Student: The target is an anti-sigma factor antagonist from Pseudonocardia: MSSETPTGVGGDQGPDVGEVVRFEVTEHGDGAVVVGVHGEIDTMTAPVLSERLAERIGSASLLVVDLTRVTFLGSAGLAALVEGKEKAENAGSRLRLVCGSHAVTRALEATNLMSLFDVADGVPEALRTA

The starting nanobody, numbered sequentially along its chain, is: QVQLQESGGGLVQAGGSLRLSCAASGRISKIFFMGWYRQAPGKEREFVATIASWGVPLYADSVKGRFTISRDNAKNTVYLQMNSLKPEDTAVYYCAALNEIVMDLELLKSGYYSYWGQGTQVTVSS

Backbone model:
């Protein structure tokens, strides 16, 4: 059985709610990072999303949040995304969303948030700059 | 806690204009919505306008086209520009702020806000 290799002294004792939500972080060239989100983003899991975004905002020039596998996006998740967008702008990073899920699209439309975000059809498109 | 301070109320003749301001101060978490409500004597409080931190406004039908809501996120301040004022606009105007996102915009119209100001009087004379 392989174990996760520690990469430093960053002892994160906060809960990983892996049975409800899962995150996959992939680093790409030119300072681009993709945060893949799977599962449900609610009051319990939105803080984890916020943390994953915050870890990359200061160092990534482009942060792609891939929500294609999100099955539920509640108001706490929307708040995390709005705050992430603002923090990215303040740090000089770009944030793009890949929304490929009815749950995500419906939530953004219901709140009139769709126009706030730079939305791409898929991860390959989101990674292309101008 | 967050405190809201309204200013800009007063007496104005019909057809005139006023600009209301409301600044939030205190321990401020992210404020996602700021809005204005009004209450005339003997009437229920009614929704006037609200604006999201991302700039999208929502107006009551009775003020659409005459009132403009805007906000300055850096100052946590919301403004209400009121033009073409009518005597029926006479009311105490209340500022409100919400530090969460709601999925049902009818909650905003119904007054689902975390913080409320003390109100400022607007009187429109004939």
């Amino acid at each position: 059985m392989s174990s996760e290799t520690p990469t430093g002294v960053g002892g994160d004792q906060g809960p990983d709610v892996g049975e409800v939500v899962r995150f996959e972080v992939t680093e790409h060239g030119d300072g681009a990072v993709v945060v893949g989100v799977h599962g449900e983003i609610d009051t319990m899991t939105a803080p984890v999303l916020s943390e994953r975004l915050a870890e990359r905002i200061g160092s990534a020039s482009l942060l792609v949040v891939d929500l294609t596998r999100v099955t539920f996006l509640g108001s706490a998740g929307l708040a995390a995304l709005v705050e992430g967008k603002e923090k990215a702008e303040n740090a000089g990073s770009r944030l793009r969303l890949v929304c490929g899920s009815h749950a995500v699209t419906r939530a953004l439309e219901a709140t009139n948030l769709m126009s706030l975000f730079d939305v791409a059809d898929g991860v390959p498109e989101a990674l292309r700059t101008a | 806690q967050v405190q809201l301070q309204e200013s800009g109320g007063g007496l104005v003749q019909a057809g005139g204009s006023l600009r209301l301001s409301c600044a939030a101060s205190g321990r401020i978490s992210k404020i996602f919505f700021m809005g204005w409500y009004r209450q005339a004597p003997g009437k229920e409080r009614e929704f006037v306008a609200t604006i999201a931190s991302w700039g999208v406004p929502l107006y009551a039908d009775s003020v659409k086209g005459r009132f403009t809501i805007s906000r300055d996120n850096a100052k946590n301040t919301v403004y209400l520009q009121m033009n073409s004022l009518k005597p029926e606009d006479t009311a105490v105007y209340y500022c409100a702020a919400l530090n969460e996102i709601v999925m049902d915009l009818e909650l905003l119209k119904s007054g689902y806000y975390s913080y409320w100001g003390q109100g400022t009087q607007v009187t429109v004379s004939s």

Tutor: Every structure and binding outcome here is a computational prediction, not a measurement.

Student: Is the F32A/V56N mutant predicted to hold on to the target more tightly?

Tutor: Seemingly not; its predicted grip loosens. In the starting binder, F32 in CDR1 rests against the target's A79, V82 and E83, and V56 in CDR2 meets the target's loop residue N112. The mutant cannot be placed reliably. Losing the aromatic ring may matter, but either change could be responsible.

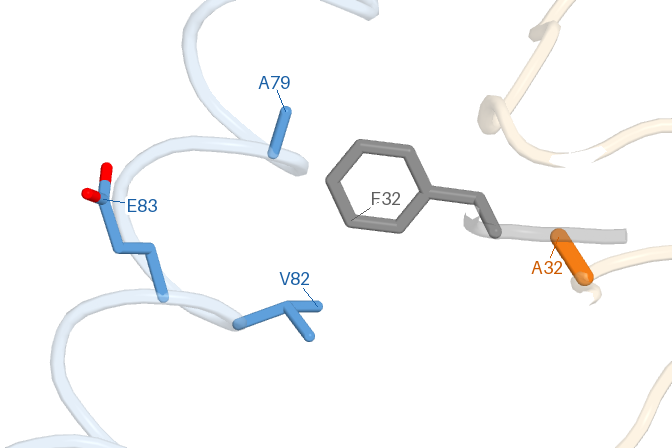
F32A is shown beside target A79, V82 and E83, with the old side chain gray, the new one orange and target residues blue. These views use one predicted model apiece and draw its polar contacts as dashes; some don't hold up in repeat predictions, and the text doesn't count them.

Student: Is I101N expected to bind less well than the baseline, still our starting design?

Tutor: Yes, weaker binding is predicted. I101 in CDR3 nestles against the target's helical S75, L78 and A79, and its backbone hydrogen-bonds to S75. With asparagine, no clear binding mode emerges. A polar amide probably suits this largely greasy patch poorly.

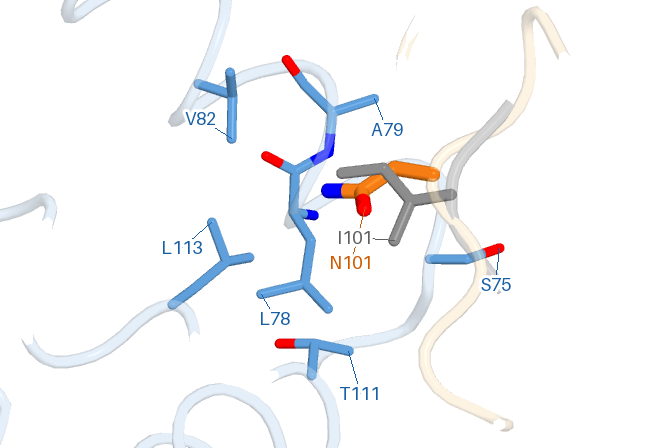
I101N is overlaid on the earlier pose, near target S75, L78 and A79.

Student: I'm deciding whether to order K30S. Is it predicted to bind better or worse than the baseline?

Tutor: Better, by prediction, so it becomes the baseline. K30 in CDR1 lies against target E83 and forms a salt bridge with target E86. Serine gives up that bridge but hydrogen-bonds to E83. Elsewhere, binder W54 gains a hydrogen bond to the backbone of target T111, while binder M103 gains contact with T111 and leaves target S75. The new bonds may outweigh a salt bridge from a flexible lysine.

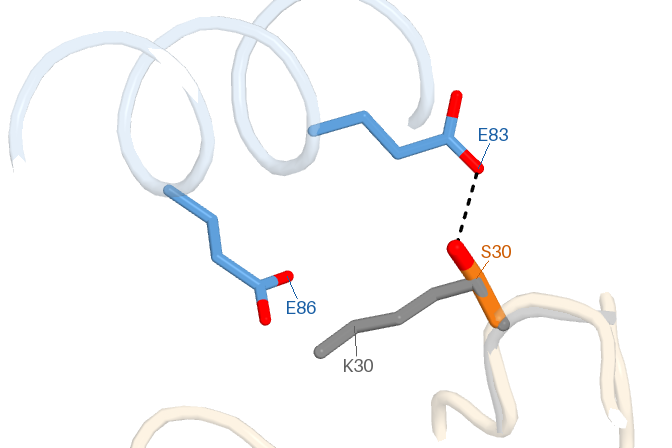
K30S is shown with target E83 and E86.

Student: If M103A were adopted, would it be worth keeping?

Tutor: No, predicted binding declines steeply. M103 in CDR3 spans the target's G74, L78, A107 and T111. Alanine probably cannot fill the space of that long, pliable, nonpolar chain, and the mutant's position becomes uncertain.

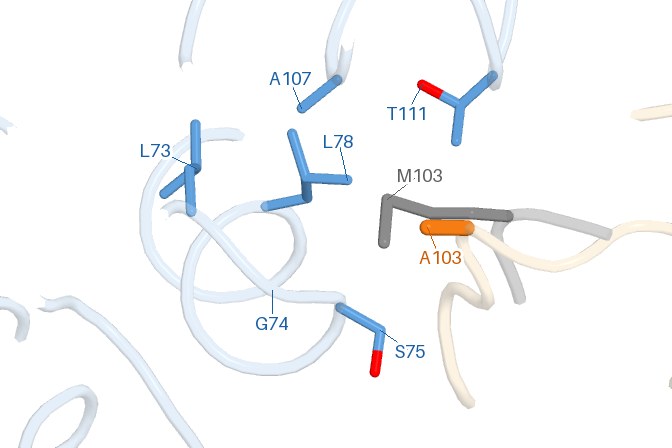
M103A is shown with target G74, L78, A107 and T111.

Student: Is F32L expected to strengthen binding?

Tutor: No, it is predicted to weaken it greatly. The binder's F32 ring covers target A79, V82 and E83, whereas leucine yields no dependable arrangement. Since leucine is also hydrophobic, the ring's breadth and flatness seem to matter.

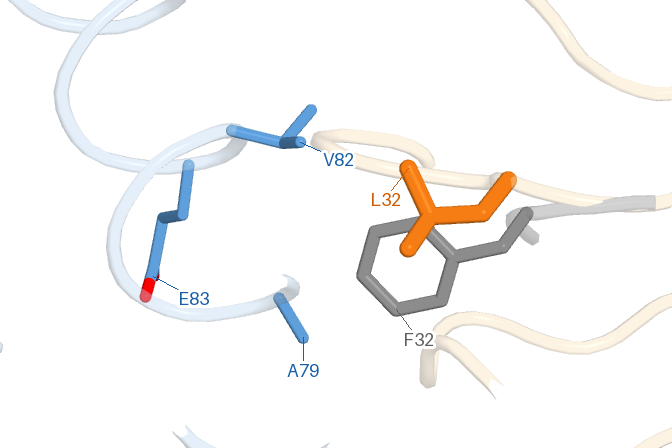
F32L is shown with target A79, V82 and E83.

Student: Is V56Y/S114A likely to make the binder stickier?

Tutor: Yes, it is modelled as stickier, and both changes join the baseline. Binder Y56 leans on target N112 as valine does, perhaps offering more surface. Position 114 in CDR3 has no lasting target contact before or after, and binder M103 loses touch with target T111. Neither change can take sole credit.

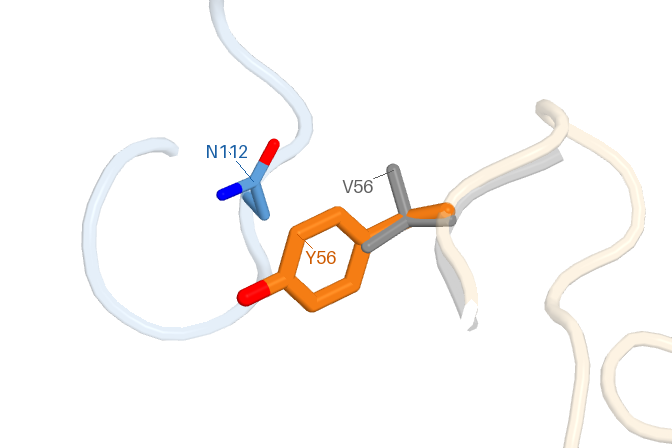
V56Y is shown with target N112.

Student: Is the F33Y mutant modelled as holding on more tightly?

Tutor: Seemingly yes; predicted binding improves, and the baseline takes it up. Neither residue at this CDR1 position touches the target consistently, so the contacts don't explain the gain.

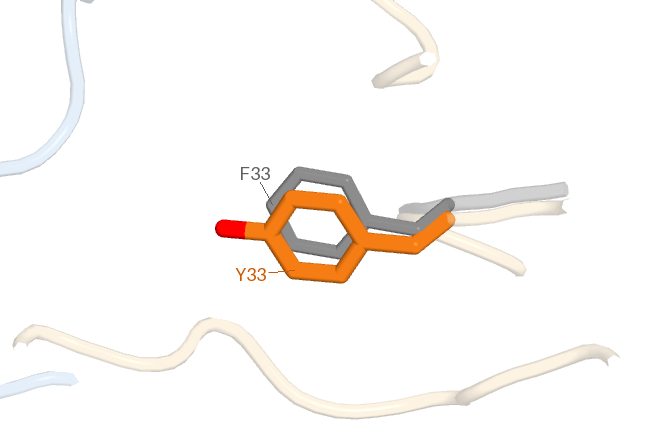
F33Y is shown with no target residue close enough to draw.

Student: Would Y56T be predicted to bind less well than the baseline?

Tutor: Yes, weaker binding is expected. Both side chains meet target N112, so merely reaching it is not enough. Tyrosine's broad ring may cover it better than a short, branched side chain can.

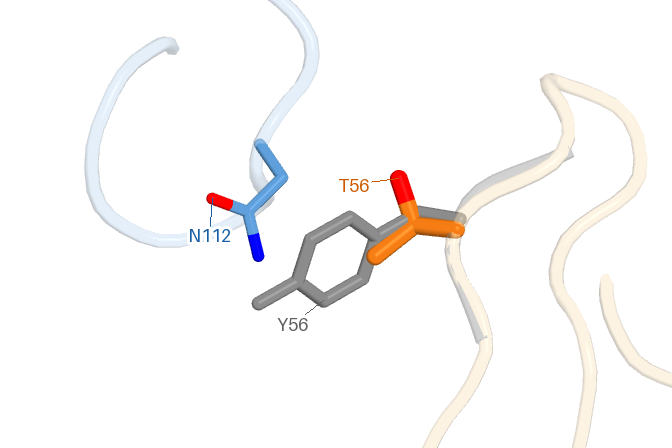
Y56T is shown with target N112.

Student: Suppose I order I101W. Is it expected to bind better or worse?

Tutor: Much worse, in the prediction. Binder I101 fits against target L78 and A79 while its backbone bonds to target S75. With tryptophan there is no convincing fit, perhaps because the bulky rings crowd the site.

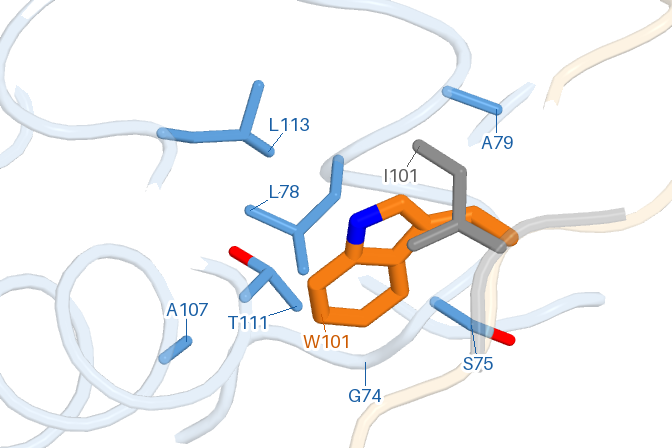
I101W is overlaid on the earlier pose, near target S75, L78 and A79.

Student: Would Y56A/I101T be worth keeping?

Tutor: No, computed binding falls sharply. The changes remove the ring beside target N112 and put a smaller, polar residue against target L78 and A79, leaving the complex ill-defined. Both plausibly cost packing, but their shares can't be separated.

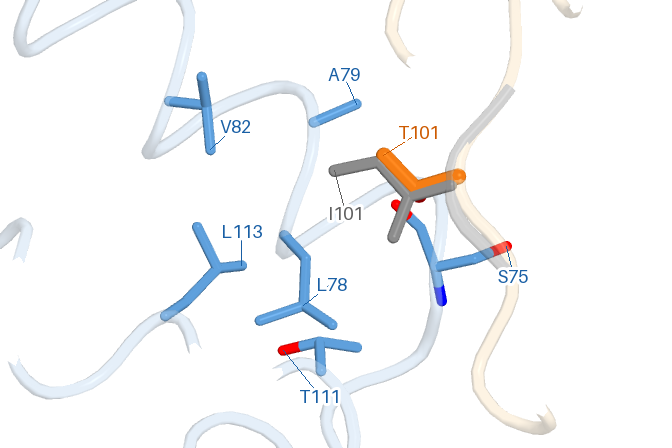
I101T is overlaid on the earlier pose, near target S75, L78 and A79.

Student: Is W54V/I101Y predicted to strengthen binding?

Tutor: No, it is expected to weaken it severely. W54 in CDR2 hydrogen-bonds to the backbone of target T111 and N112, and presses on target T111, L113 and L116. Valine has neither that reach nor a side-chain donor, and tyrosine may crowd isoleucine's place by target L78 and A79. No trustworthy placement remains, and either change could be the cause.

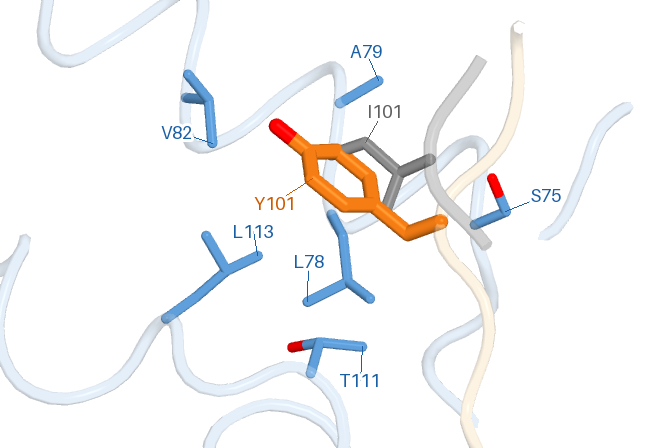
I101Y is shown with target S75, L78 and A79.

Student: Is M103A, on the present baseline, likely to make the binder stickier?

Tutor: No, it is predicted to be far less sticky. Methionine here lies against target S75, L78 and A107, while alanine only grazes target A110 and T111. The gains elsewhere apparently don't make the long side chain dispensable.

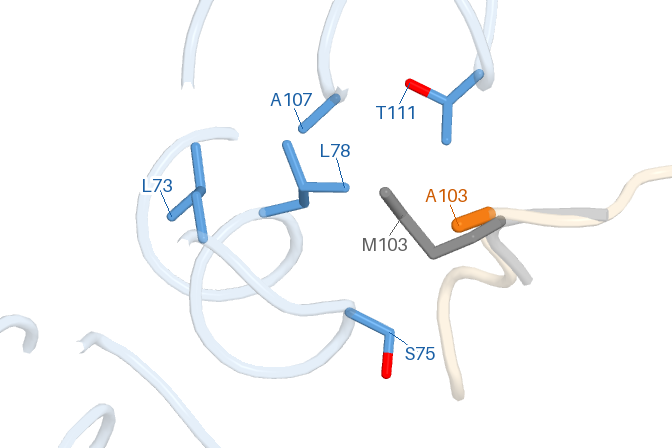
M103A is shown with target S75, L78, A107 and T111.

Student: Is the Y56V/M103G mutant expected to hold on more tightly?

Tutor: Seemingly not; its modelled grip loosens drastically. Valine returns beside target N112, glycine removes the side chain that meets target S75, L78 and A107, and the binder finds no settled position. Given M103A, glycine is a plausible cause, though the reversion may contribute.

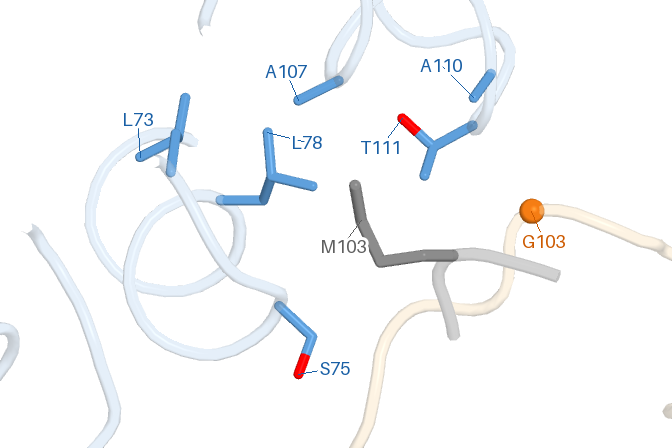
M103G is shown with target S75, L78 and A107.

Student: Would Y56T/V102I be expected to bind less well?

Tutor: Yes, much weaker binding is predicted. Binder T56 still meets target N112, and either residue at binder position 102 only brushes target T111. Binder M103 loses contact with target S75. The drop exceeds that of Y56T alone, suggesting that V102I adds a cost, perhaps by shifting CDR3.

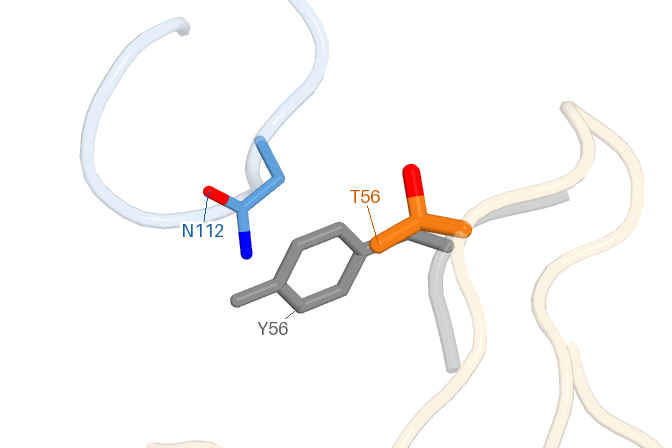
Y56T is shown beside target N112.

Student: I'm weighing an order for S30F/I101F. Is it better or worse than the baseline?

Tutor: Worse; predicted binding drops a long way. Binder F30 trades serine's hydrogen bond to target E83 for packing on target V82, E83 and E86. Binder F101 reaches further, to target T111 and L113, but loses its backbone bond to target S75. The binder's W54 and M103 gain contact with target V82 and T111 respectively, yet W54 loses its bonds to the target backbone, and binder F32 leaves E83. Extra packing seems a poor exchange for those hydrogen bonds.

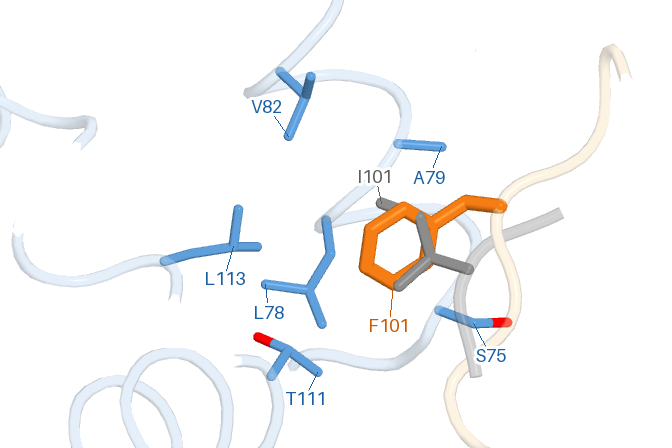
I101F is shown with target S75, L78, A79, T111 and L113.

Student: If S30Y were adopted, would it be worth keeping?

Tutor: Not especially; predicted binding barely changes, so the baseline stays. Tyrosine lies along target V82, E83 and E86 and hydrogen-bonds to E86 instead of E83, while binder W54 gains contact with V82. A ring apparently fits here, which hints that the previous mutant suffers from I101F or from having no hydroxyl at position 30.

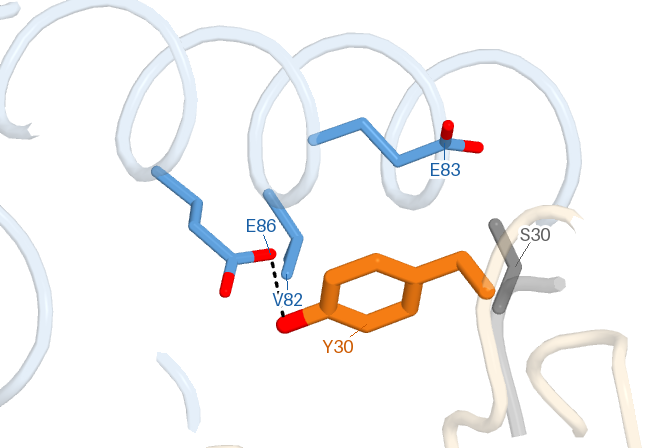
S30Y is shown with target V82, E83 and E86.

Student: Which design comes out best overall?

Tutor: The K30S/F33Y/V56Y/S114A mutant, which is predicted to bind far better than the start, with moderate confidence in its interface: QVQLQESGGGLVQAGGSLRLSCAASGRISSIFYMGWYRQAPGKEREFVATIASWGYPLYADSVKGRFTISRDNAKNTVYLQMNSLKPEDTAVYYCAALNEIVMDLELLKSGYYAYWGQGTQVTVSS

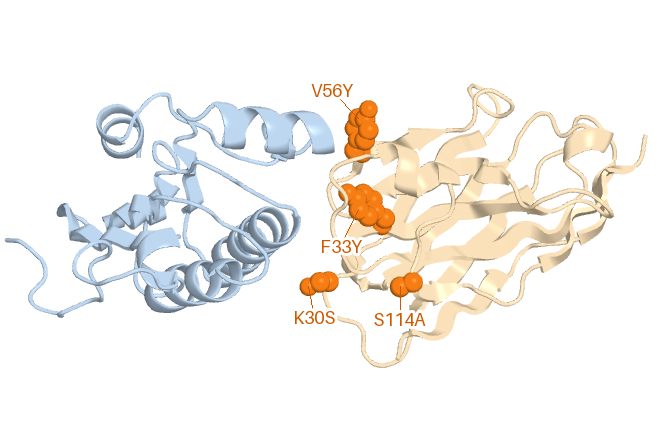
The whole final complex is shown with the target pale blue, the binder pale orange and side chains that differ from the start as orange spheres.

Student: What does this target want from a binder?

Tutor: The predictions favor well-fitted nonpolar side chains against its helices, secured by hydrogen bonds. On the binder, that means phenylalanine at 32 over target A79, V82 and E83; isoleucine at 101 against target L78 and A79, its backbone bonded to target S75; and a long methionine at 103 reaching target L78 and A107. Binder W54 supplies both packing and bonds to the backbone of target T111 and N112, though it is never changed alone.

Around these, the predictions favor tyrosine at binder position 56 and a hydroxyl-bearing serine or tyrosine at 30, facing the target's glutamates. Binder Y33 helps without steady contact, while A114's own contribution is unknown. The predictions disfavor shrinking binder positions 32, 56 or 103, putting polar or bulky aromatic residues at 101, and adding contact at the expense of the backbone hydrogen bonds.